# Reshaping a nanobody against YabP

A phenylalanine, flanked by a serine and an aspartate on a β-strand, offered a conspicuous aromatic surface on the target, the sporulation protein YabP from Bacillales. A nanobody directed at this site was mutated in rounds, with a script choosing the mutations and applying them to the best sequence so far, called the working design. Nothing was tested at the bench: all structures and all changes in binding were computed predictions.

Target sequence: MVEPNKAKHQELHLLNRKLLDITGVLNVESFDSEEFLLQTELGAMTIRGHNLHIKNLNLEQGLVSIEGTVNSLSYLDPGSNSSSKGLLGKLFR

Starting nanobody: QVQLVESGGGSVQAGGSLRLSCAASGNLRNFNAMGWFRQGPGKEREGVASILISFDLTYYTDSVKGRFTISQDNAKNTIYLQMNSLKPEDTAMYFCAGTLRPDRFSLRPRHYDYWGRGTQVTVSS

Predicted starting complex, target first:
Amino acid sequence: MVEPNKAKHQELHLLNRKLLDITGVLNVESFDSEEFLLQTELGAMTIRGHNLHIKNLNLEQGLVSIEGTVNSLSYLDPGSNSSSKGLLGKLFR
Amino acid sequence: QVQLVESGGGSVQAGGSLRLSCAASGNLRNFNAMGWFRQGPGKEREGVASILISFDLTYYTDSVKGRFTISQDNAKNTIYLQMNSLKPEDTAMYFCAGTLRPDRFSLRPRHYDYWGRGTQVTVSS
Repeated sequence: MVEPNKAKHQELHLLNRKLLDITGVLNVESFDSEEFLLQTELGAMTIRGHNLHIKNLNLEQGLVSIEGTVNSLSYLDPGSNSSSKGLLGKLFR
Repeated sequence: QVQLVESGGGSVQAGGSLRLSCAASGNLRNFNAMGWFRQGPGKEREGVASILISFDLTYYTDSVKGRFTISQDNAKNTIYLQMNSLKPEDTAMYFCAGTLRPDRFSLRPRHYDYWGRGTQVTVSS
């Protein structure tokens, strides 16, 4: 039996802008009906939209299903030197 | 109608442990999210730990990760905060909070609608 190297792997499947399935999720930091903030194997990620809620959650397998109207998905790159003036400052209010 | 009552606060030496309890007057499953918050002298109230009730999902502020554990007991309509390896900077009034609003989960106090009166935790060196 071979236990392969666990490569970072993430898939995002968005059906009709209504159902978003995400793999590679390490934790859910916060959410409301307009925004999710996720900690993922490939970095922090924001998901923005309307009427968002968790449909299913299995962090042992790194799975999150979000239902609602999805407007955008963005990775947050924490390596920016201009974080004092970046979008991160606005998100932490 | 909805009431949250904290207990378990007190004084302890650094390195010690305390367990806070927050009893809800109704069915705990009616809450979407609950959390523990704290406010030290002259400081803003800050989130410590939060729990999404239906999924048992937890999140912690960085300064308490590995030392504090939030948990729930639905049979007793109670959430807990187990605080280990306490430090003097953990000294604060600790508040239990909850929201019935769907689709809210955070360490932000403004997301919570129901608040307990708080229980004092004092950690001496």

Residues were numbered sequentially along each chain, not by an antibody scheme. Of the nanobody's three binding loops, CDR2 and CDR3 formed the starting interface. In CDR2, Leu52 rested on target Phe31; Phe55 on target Ile54, Asn56 and Leu57; Leu57 on target Val28, Leu57 and Leu59; and Tyr59 on target Glu29. In CDR3, Phe105 lay against target Val28, Glu29 and Phe31, and His111 against target Asp32. Backbone hydrogen bonds joined binder Asp103 to target Ser33 and binder Phe105 to target Phe31.

## Round 1

Y59L in CDR2 and R108H in CDR3 were together predicted to diminish binding. Binder Tyr59 had leaned on target Glu29, whereas binder Arg108 only grazed target Arg93. The variant could not be placed reliably, so its contacts were unknown, but leucine may have been a poor substitute for a broad, flat ring.

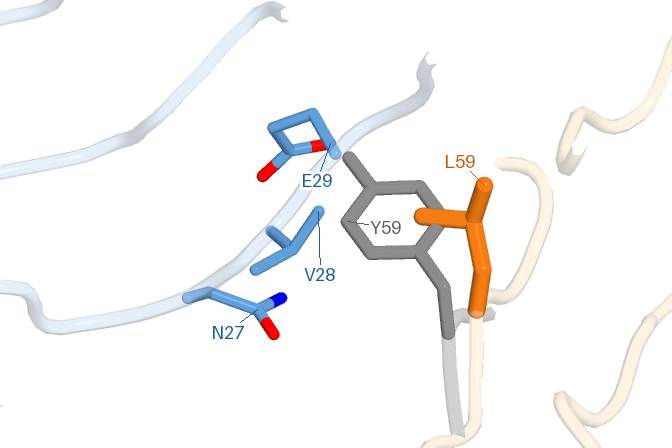
Y59L beside target Asn27, Val28 and Glu29, with the old side chain gray, the new one orange and the target's residues blue. The close-ups each come from a single predicted structure, whose polar contacts are dashed; the text follows the consensus of the predictions, so the two can differ.

## Round 2

With F105H and R108Q in CDR3, the nanobody was predicted to bind far worse. No dependable arrangement of the complex emerged. Binder Phe105 had covered target Val28, Glu29 and Phe31, and the smaller, more polar histidine probably suited that surface less well, although a contribution from R108Q could not be excluded.

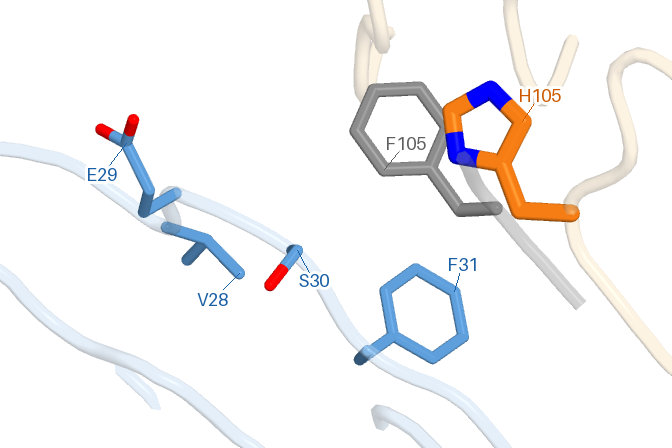
F105H near target Val28, Glu29, Ser30 and Phe31.

## Round 3

The CDR2 pair L52T and Y59R was predicted to diminish binding greatly. Threonine shortened the side chain that had reached target Phe31, while arginine replaced the ring on target Glu29. A positive charge might have seemed a natural partner for glutamate, yet the variant found no convincing position on the target.

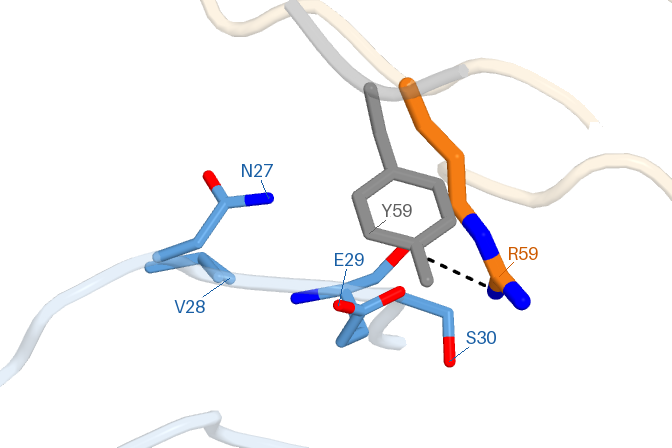
Y59R alongside target Asn27 through Ser30.

## Round 4

A variant carrying Y59N and F105R was predicted to bind much worse. Rings that had met target Glu29 and Phe31 gave way to a short amide and a flexible cation. The binding geometry became uncertain, plausibly because CDR2 and CDR3 lost aromatic packing at once.

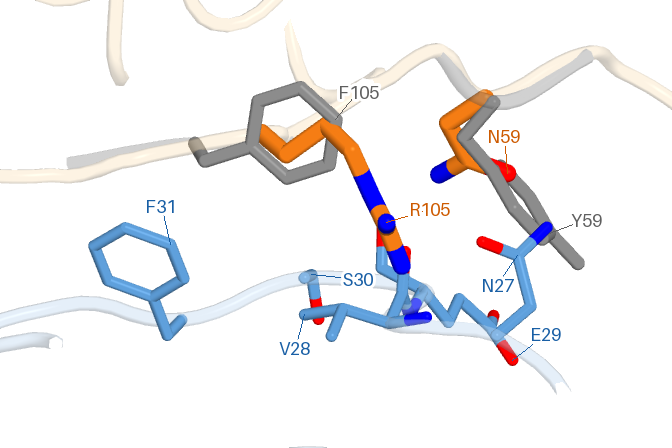
F105R and Y59N overlaid on the earlier design's pose, with target Asn27 through Phe31.

## Round 5

R104V and F105D, neighbors in CDR3, were predicted to diminish binding sharply. Binder Arg104 had only brushed target Phe31 and Asp32, so the more extensively engaged Phe105 seemed the greater loss. Aspartate there would have brought negative charge close to target Glu29, though no trustworthy structure was available to confirm this.

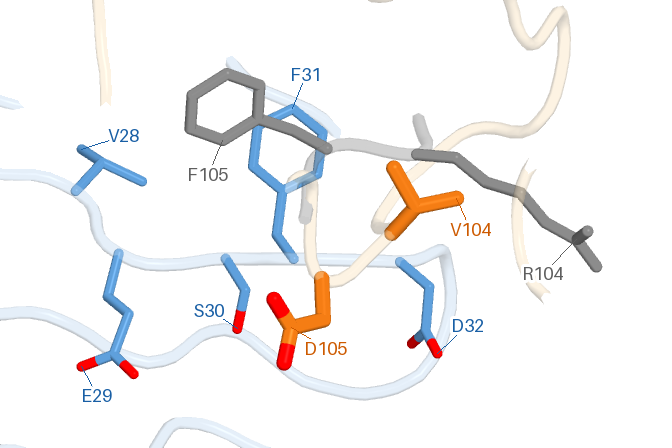
F105D and R104V superimposed on the earlier design's pose, with target Val28 through Asp32.

## Round 6

After L52E and Y59H in CDR2, the nanobody was predicted to bind far worse, and its placement was unresolved. Binder Leu52 had given target Phe31 a nonpolar partner. Burying glutamate in its place would probably have meant stripping water from a charge, while histidine offered target Glu29 a smaller ring than tyrosine.

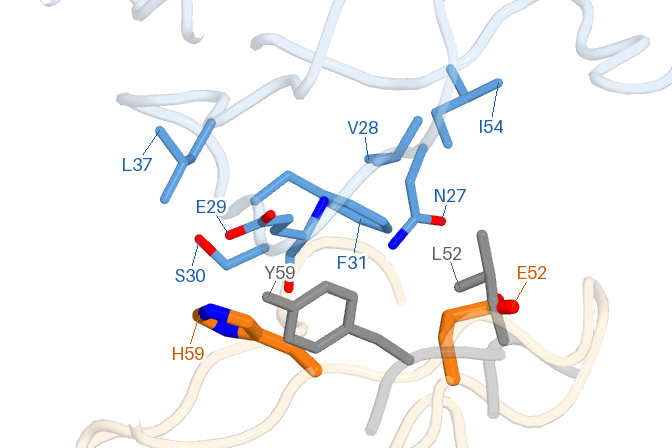
Y59H and L52E amid target residues including Glu29, Phe31, Leu37 and Ile54.

## Round 7

Combining N32D in CDR1 with R104G in CDR3 was predicted to diminish binding severely. The old contacts did not explain this, since binder Asn32 had no stable target partner and Arg104 only skimmed target Phe31 and Asp32. The variant had no well-defined binding mode; perhaps glycine loosened the loop beside binder Phe105. The starting sequence remained the working design.

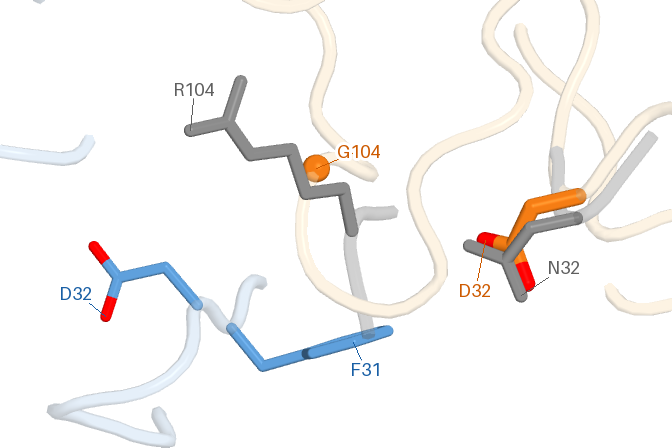
R104G and N32D with target Phe31 and Asp32.

## Round 8

With N32D in CDR1 and L57Y in CDR2, the nanobody was predicted to bind better, and it became the working design. Binder Tyr57 kept the leucine's packing against target Val28, Leu57 and Leu59, and added hydrogen bonds to target Asn27 and the backbone of Val28. A ring tipped with a hydroxyl seemed well matched to this nonpolar patch with its polar rim.

Elsewhere, binder Tyr59 gained contact with target Asn27, and binder Arg108 and Arg110 formed hydrogen bonds to the backbones of target Phe92 and Arg93, respectively. Binder position 32 still made no lasting contact, so L57Y was the likelier cause, although it was not tested alone.

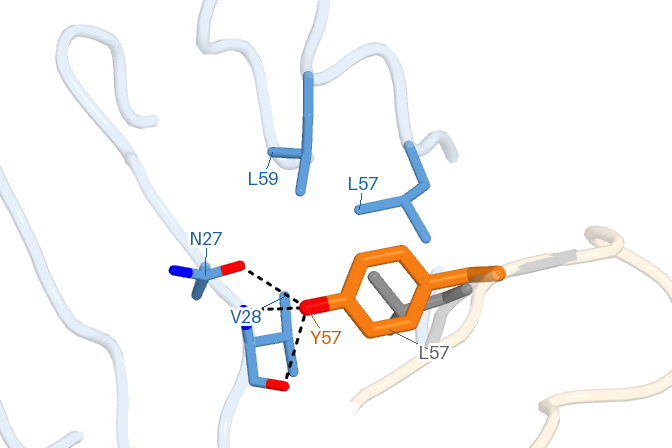
L57Y among target Asn27, Val28, Leu57 and Leu59.

## Round 9

Y57K and Y59R in CDR2 were predicted to diminish binding drastically. The tyrosines had together spanned target Asn27, Val28, Glu29, Leu57 and Leu59. Flexible, charged chains presumably could not reproduce their packing and hydrogen bonding, and no reliable complex was obtained.

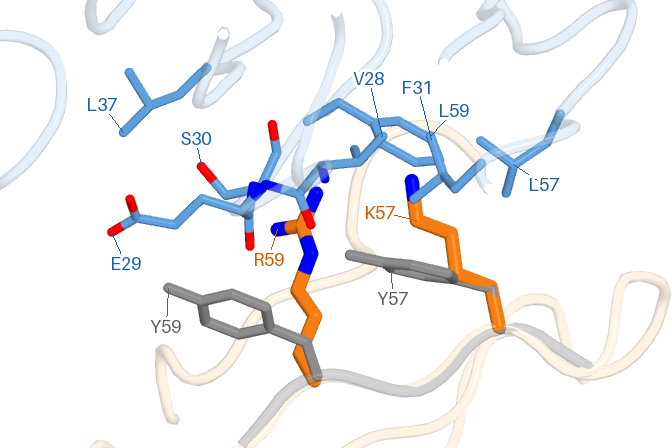
Y57K and Y59R placed on the earlier design's pose, near target Val28, Glu29, Leu57 and Leu59.

## Round 10

Replacing two CDR3 prolines, through P102E and P109V, was predicted to leave binding about the same. Neither position held the target before or after. Binder Arg104 settled against target Asp32 while binder Arg108 lost its hydrogen bond to target Phe92, changes that may have offset each other. The pair was not kept.

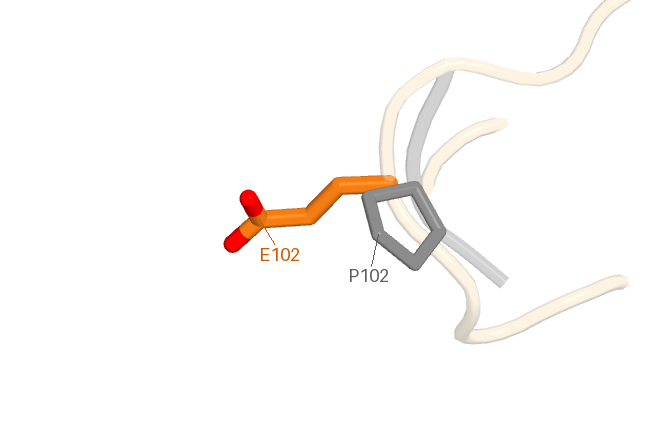
P102E, with no target residue close enough to draw.

## Round 11

The variant with S54K in CDR2 and P102E in CDR3 was predicted to bind much as before, and was set aside. Binder position 54 remained without a partner, and Glu102 only grazed target Phe31 and His53. Binder Arg104 gained packing on target Asp32, but binder Asp103 and Arg108 let go of target His53 and Phe92, respectively, apparently an even trade.

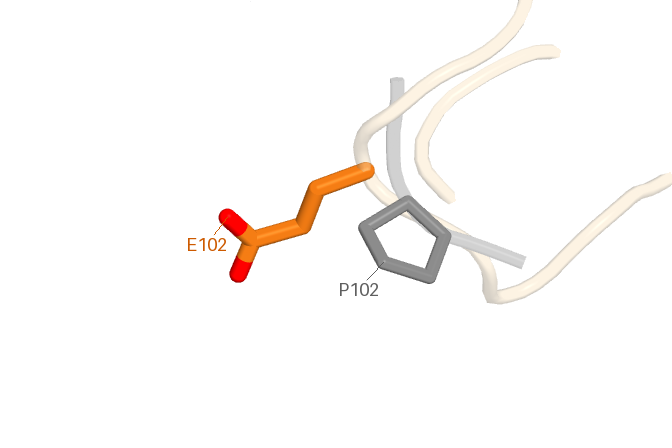
P102E, with no target residue within drawing range.

## Round 12

Two aspartates, introduced by Y57D and F105D, were predicted to diminish binding greatly. Binder Tyr57 had covered target Val28, Leu57 and Leu59, and binder Phe105 had rested on target Phe31. Short, charged side chains were probably ill suited to both nonpolar surfaces, and the variant could not be positioned with any certainty.

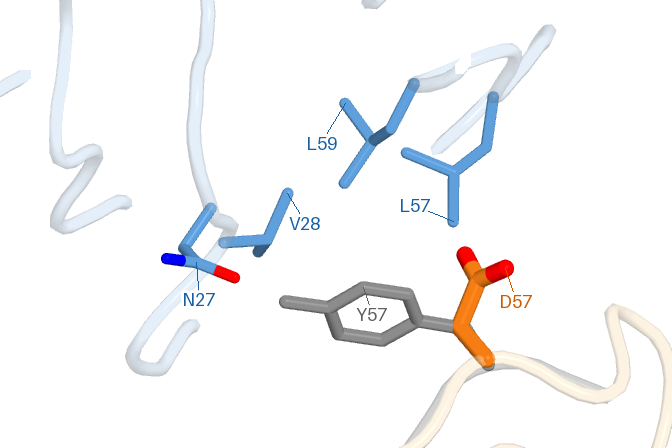
Y57D overlaid on the earlier design's pose, with target Asn27, Val28, Leu57 and Leu59.

## Round 13

Given R104I and F105D in CDR3, the nanobody was predicted to bind far worse. As in round 5, a branched nonpolar residue at the lightly engaged position 104 accompanied aspartate at 105, and no credible complex resulted. Losing the ring against target Phe31 was the simplest explanation, but both variants also lacked binder Arg104.

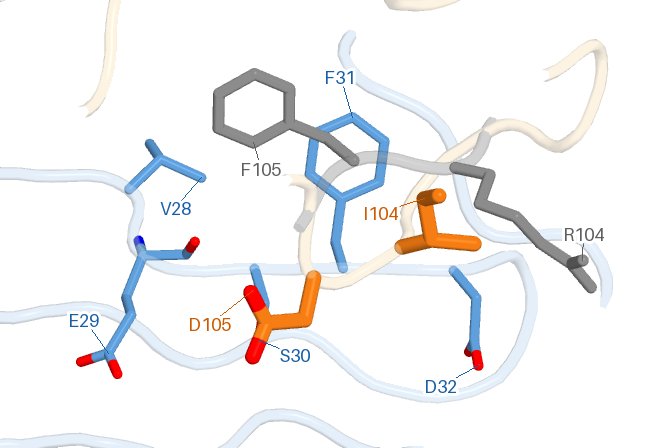
F105D and R104I set on the earlier design's pose, beside target Val28 through Asp32.

## Round 14

R101D and H111I in CDR3 were predicted to boost binding, and both entered the working design. Binder His111 no longer held target Asp32 by this stage, and neither position made a persistent contact before or after mutation. The hydrogen bonds from binder Arg108 and Arg110 to target Phe92 and Arg93 disappeared, suggesting that they were dispensable. The contacts did not account for the gain.

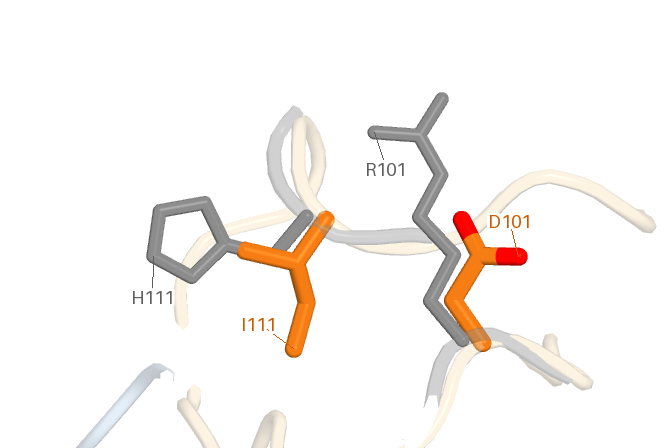
H111I and R101D, with no target residue near enough to show.

## Round 15

R29S in CDR1 and L100K in CDR3 gave a variant that was predicted to bind worse. Neither the old nor the new side chains engaged the target consistently, leaving the decline unexplained by contacts. An indirect effect on loop shape was possible.

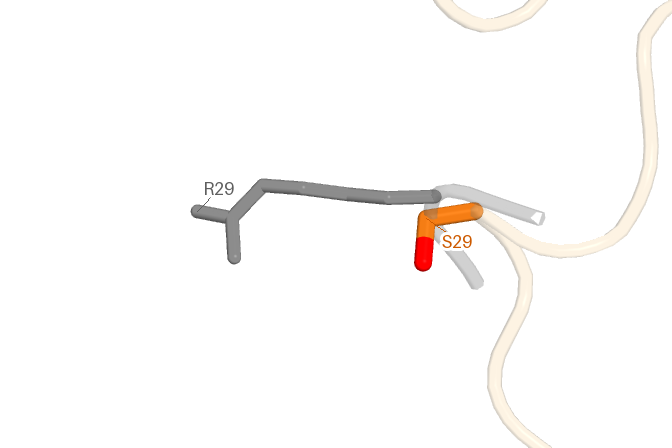
R29S, with no target residue close enough to appear.

## Round 16

Y59R in CDR2 with R104T in CDR3 was predicted to diminish binding steeply. Binder Arg59 formed a salt bridge with target Glu29 in place of the tyrosine's packing on target Asn27 and Glu29. Binder Thr104 brushed target Phe31 and Asp32 just as arginine had. The charge pair seemed a poor exchange for the ring, although R104T may have shared responsibility.

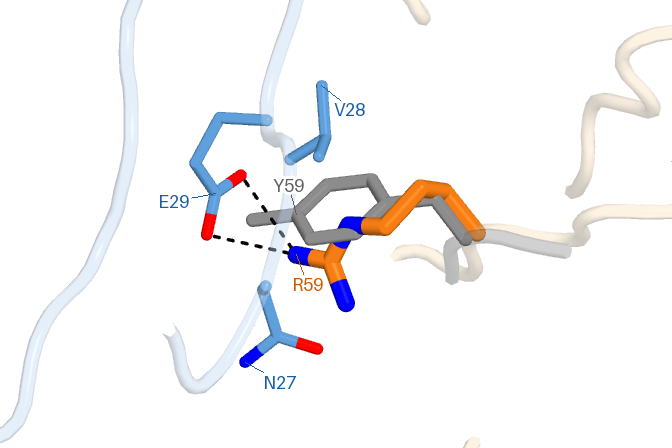
Y59R next to target Asn27, Val28 and Glu29.

## Round 17

Carrying Y59N in CDR2 and S106T in CDR3, the nanobody was predicted to bind much worse, with no settled orientation. Binder Ser106 had made only glancing contact with target Glu29 and Ser30. Asparagine was probably too small to replace binder Tyr59 across target Asn27 and Glu29, though threonine's extra methyl group could also have interfered.

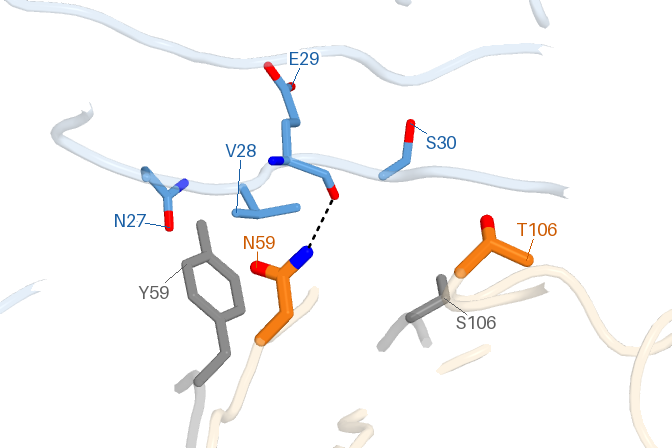
Y59N and S106T near target Asn27 through Ser30.

## Round 18

S54K and P102E, tried again on the newer working design, were predicted to leave binding essentially unchanged. Neither position had a steady partner on the target. Binder Arg104 again gained packing on target Asp32, without evident net benefit, and the pair was not carried forward.

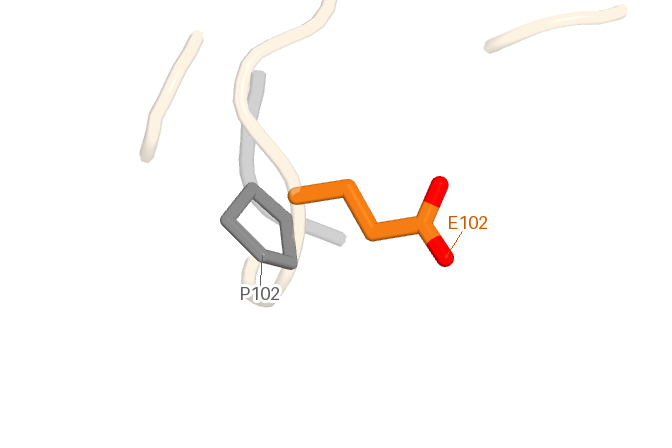
P102E, with no target residue near enough to include.

## Round 19

Together, L100K and P102E in CDR3 were predicted to boost binding, and both were kept. Neither position made lasting contact with the target before or after. Binder Phe55 regained contact with target Asn56 and binder Arg104 settled on target Asp32, while binder Asp103 lost its backbone hydrogen bond to target Ser33.

Each mutation had appeared earlier with other partners and brought no gain. The opposite charges may have cooperated to adjust the loop, but the contacts did not establish this.

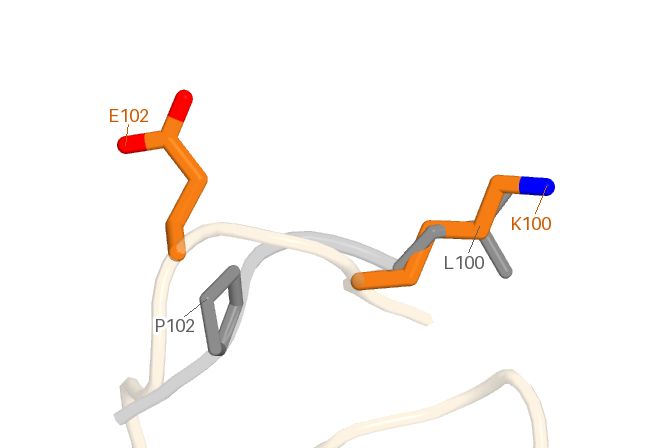
L100K and P102E, with no target residue close enough to draw.

## The final design

The working design from round 19 was the best overall. It carried N32D, L57Y, L100K, R101D, P102E and H111I, and was predicted to bind far better than the start, with a confidently modelled interface.

Final nanobody: QVQLVESGGGSVQAGGSLRLSCAASGNLRNFDAMGWFRQGPGKEREGVASILISFDYTYYTDSVKGRFTISQDNAKNTIYLQMNSLKPEDTAMYFCAGTKDEDRFSLRPRIYDYWGRGTQVTVSS

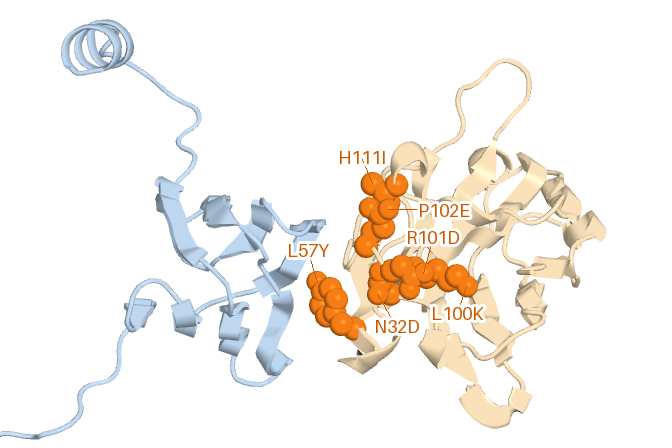
The whole final complex, with the target pale blue, the binder pale orange and side chains that differ from the start as orange spheres.

## What YabP wanted from a binder

The predictions favored aromatic and nonpolar side chains along the target strand from Asn27 to Asp32 and on the surface beside it. Binder Leu52 and Phe105 met target Phe31, with Phe105 also bonding to its backbone, while binder Phe55, never mutated, covered target Ile54, Asn56 and Leu57. Tyrosine was favored at binder positions 57 and 59, where it combined packing with hydrogen bonds: Tyr57 to target Asn27 and Val28, and Tyr59, in the final model, to target Gln39. Binder Arg104 lay against target Asp32, and every variant lacking it was predicted to bind far worse.

The predictions disfavored smaller or charged replacements at binder positions 52, 57, 59 and 105, even when a salt bridge formed, although these always came paired with another mutation. They favored keeping that core intact while varying CDR3 positions away from the target, such as 100, 101, 102 and 111, where the benefit depended on the combination.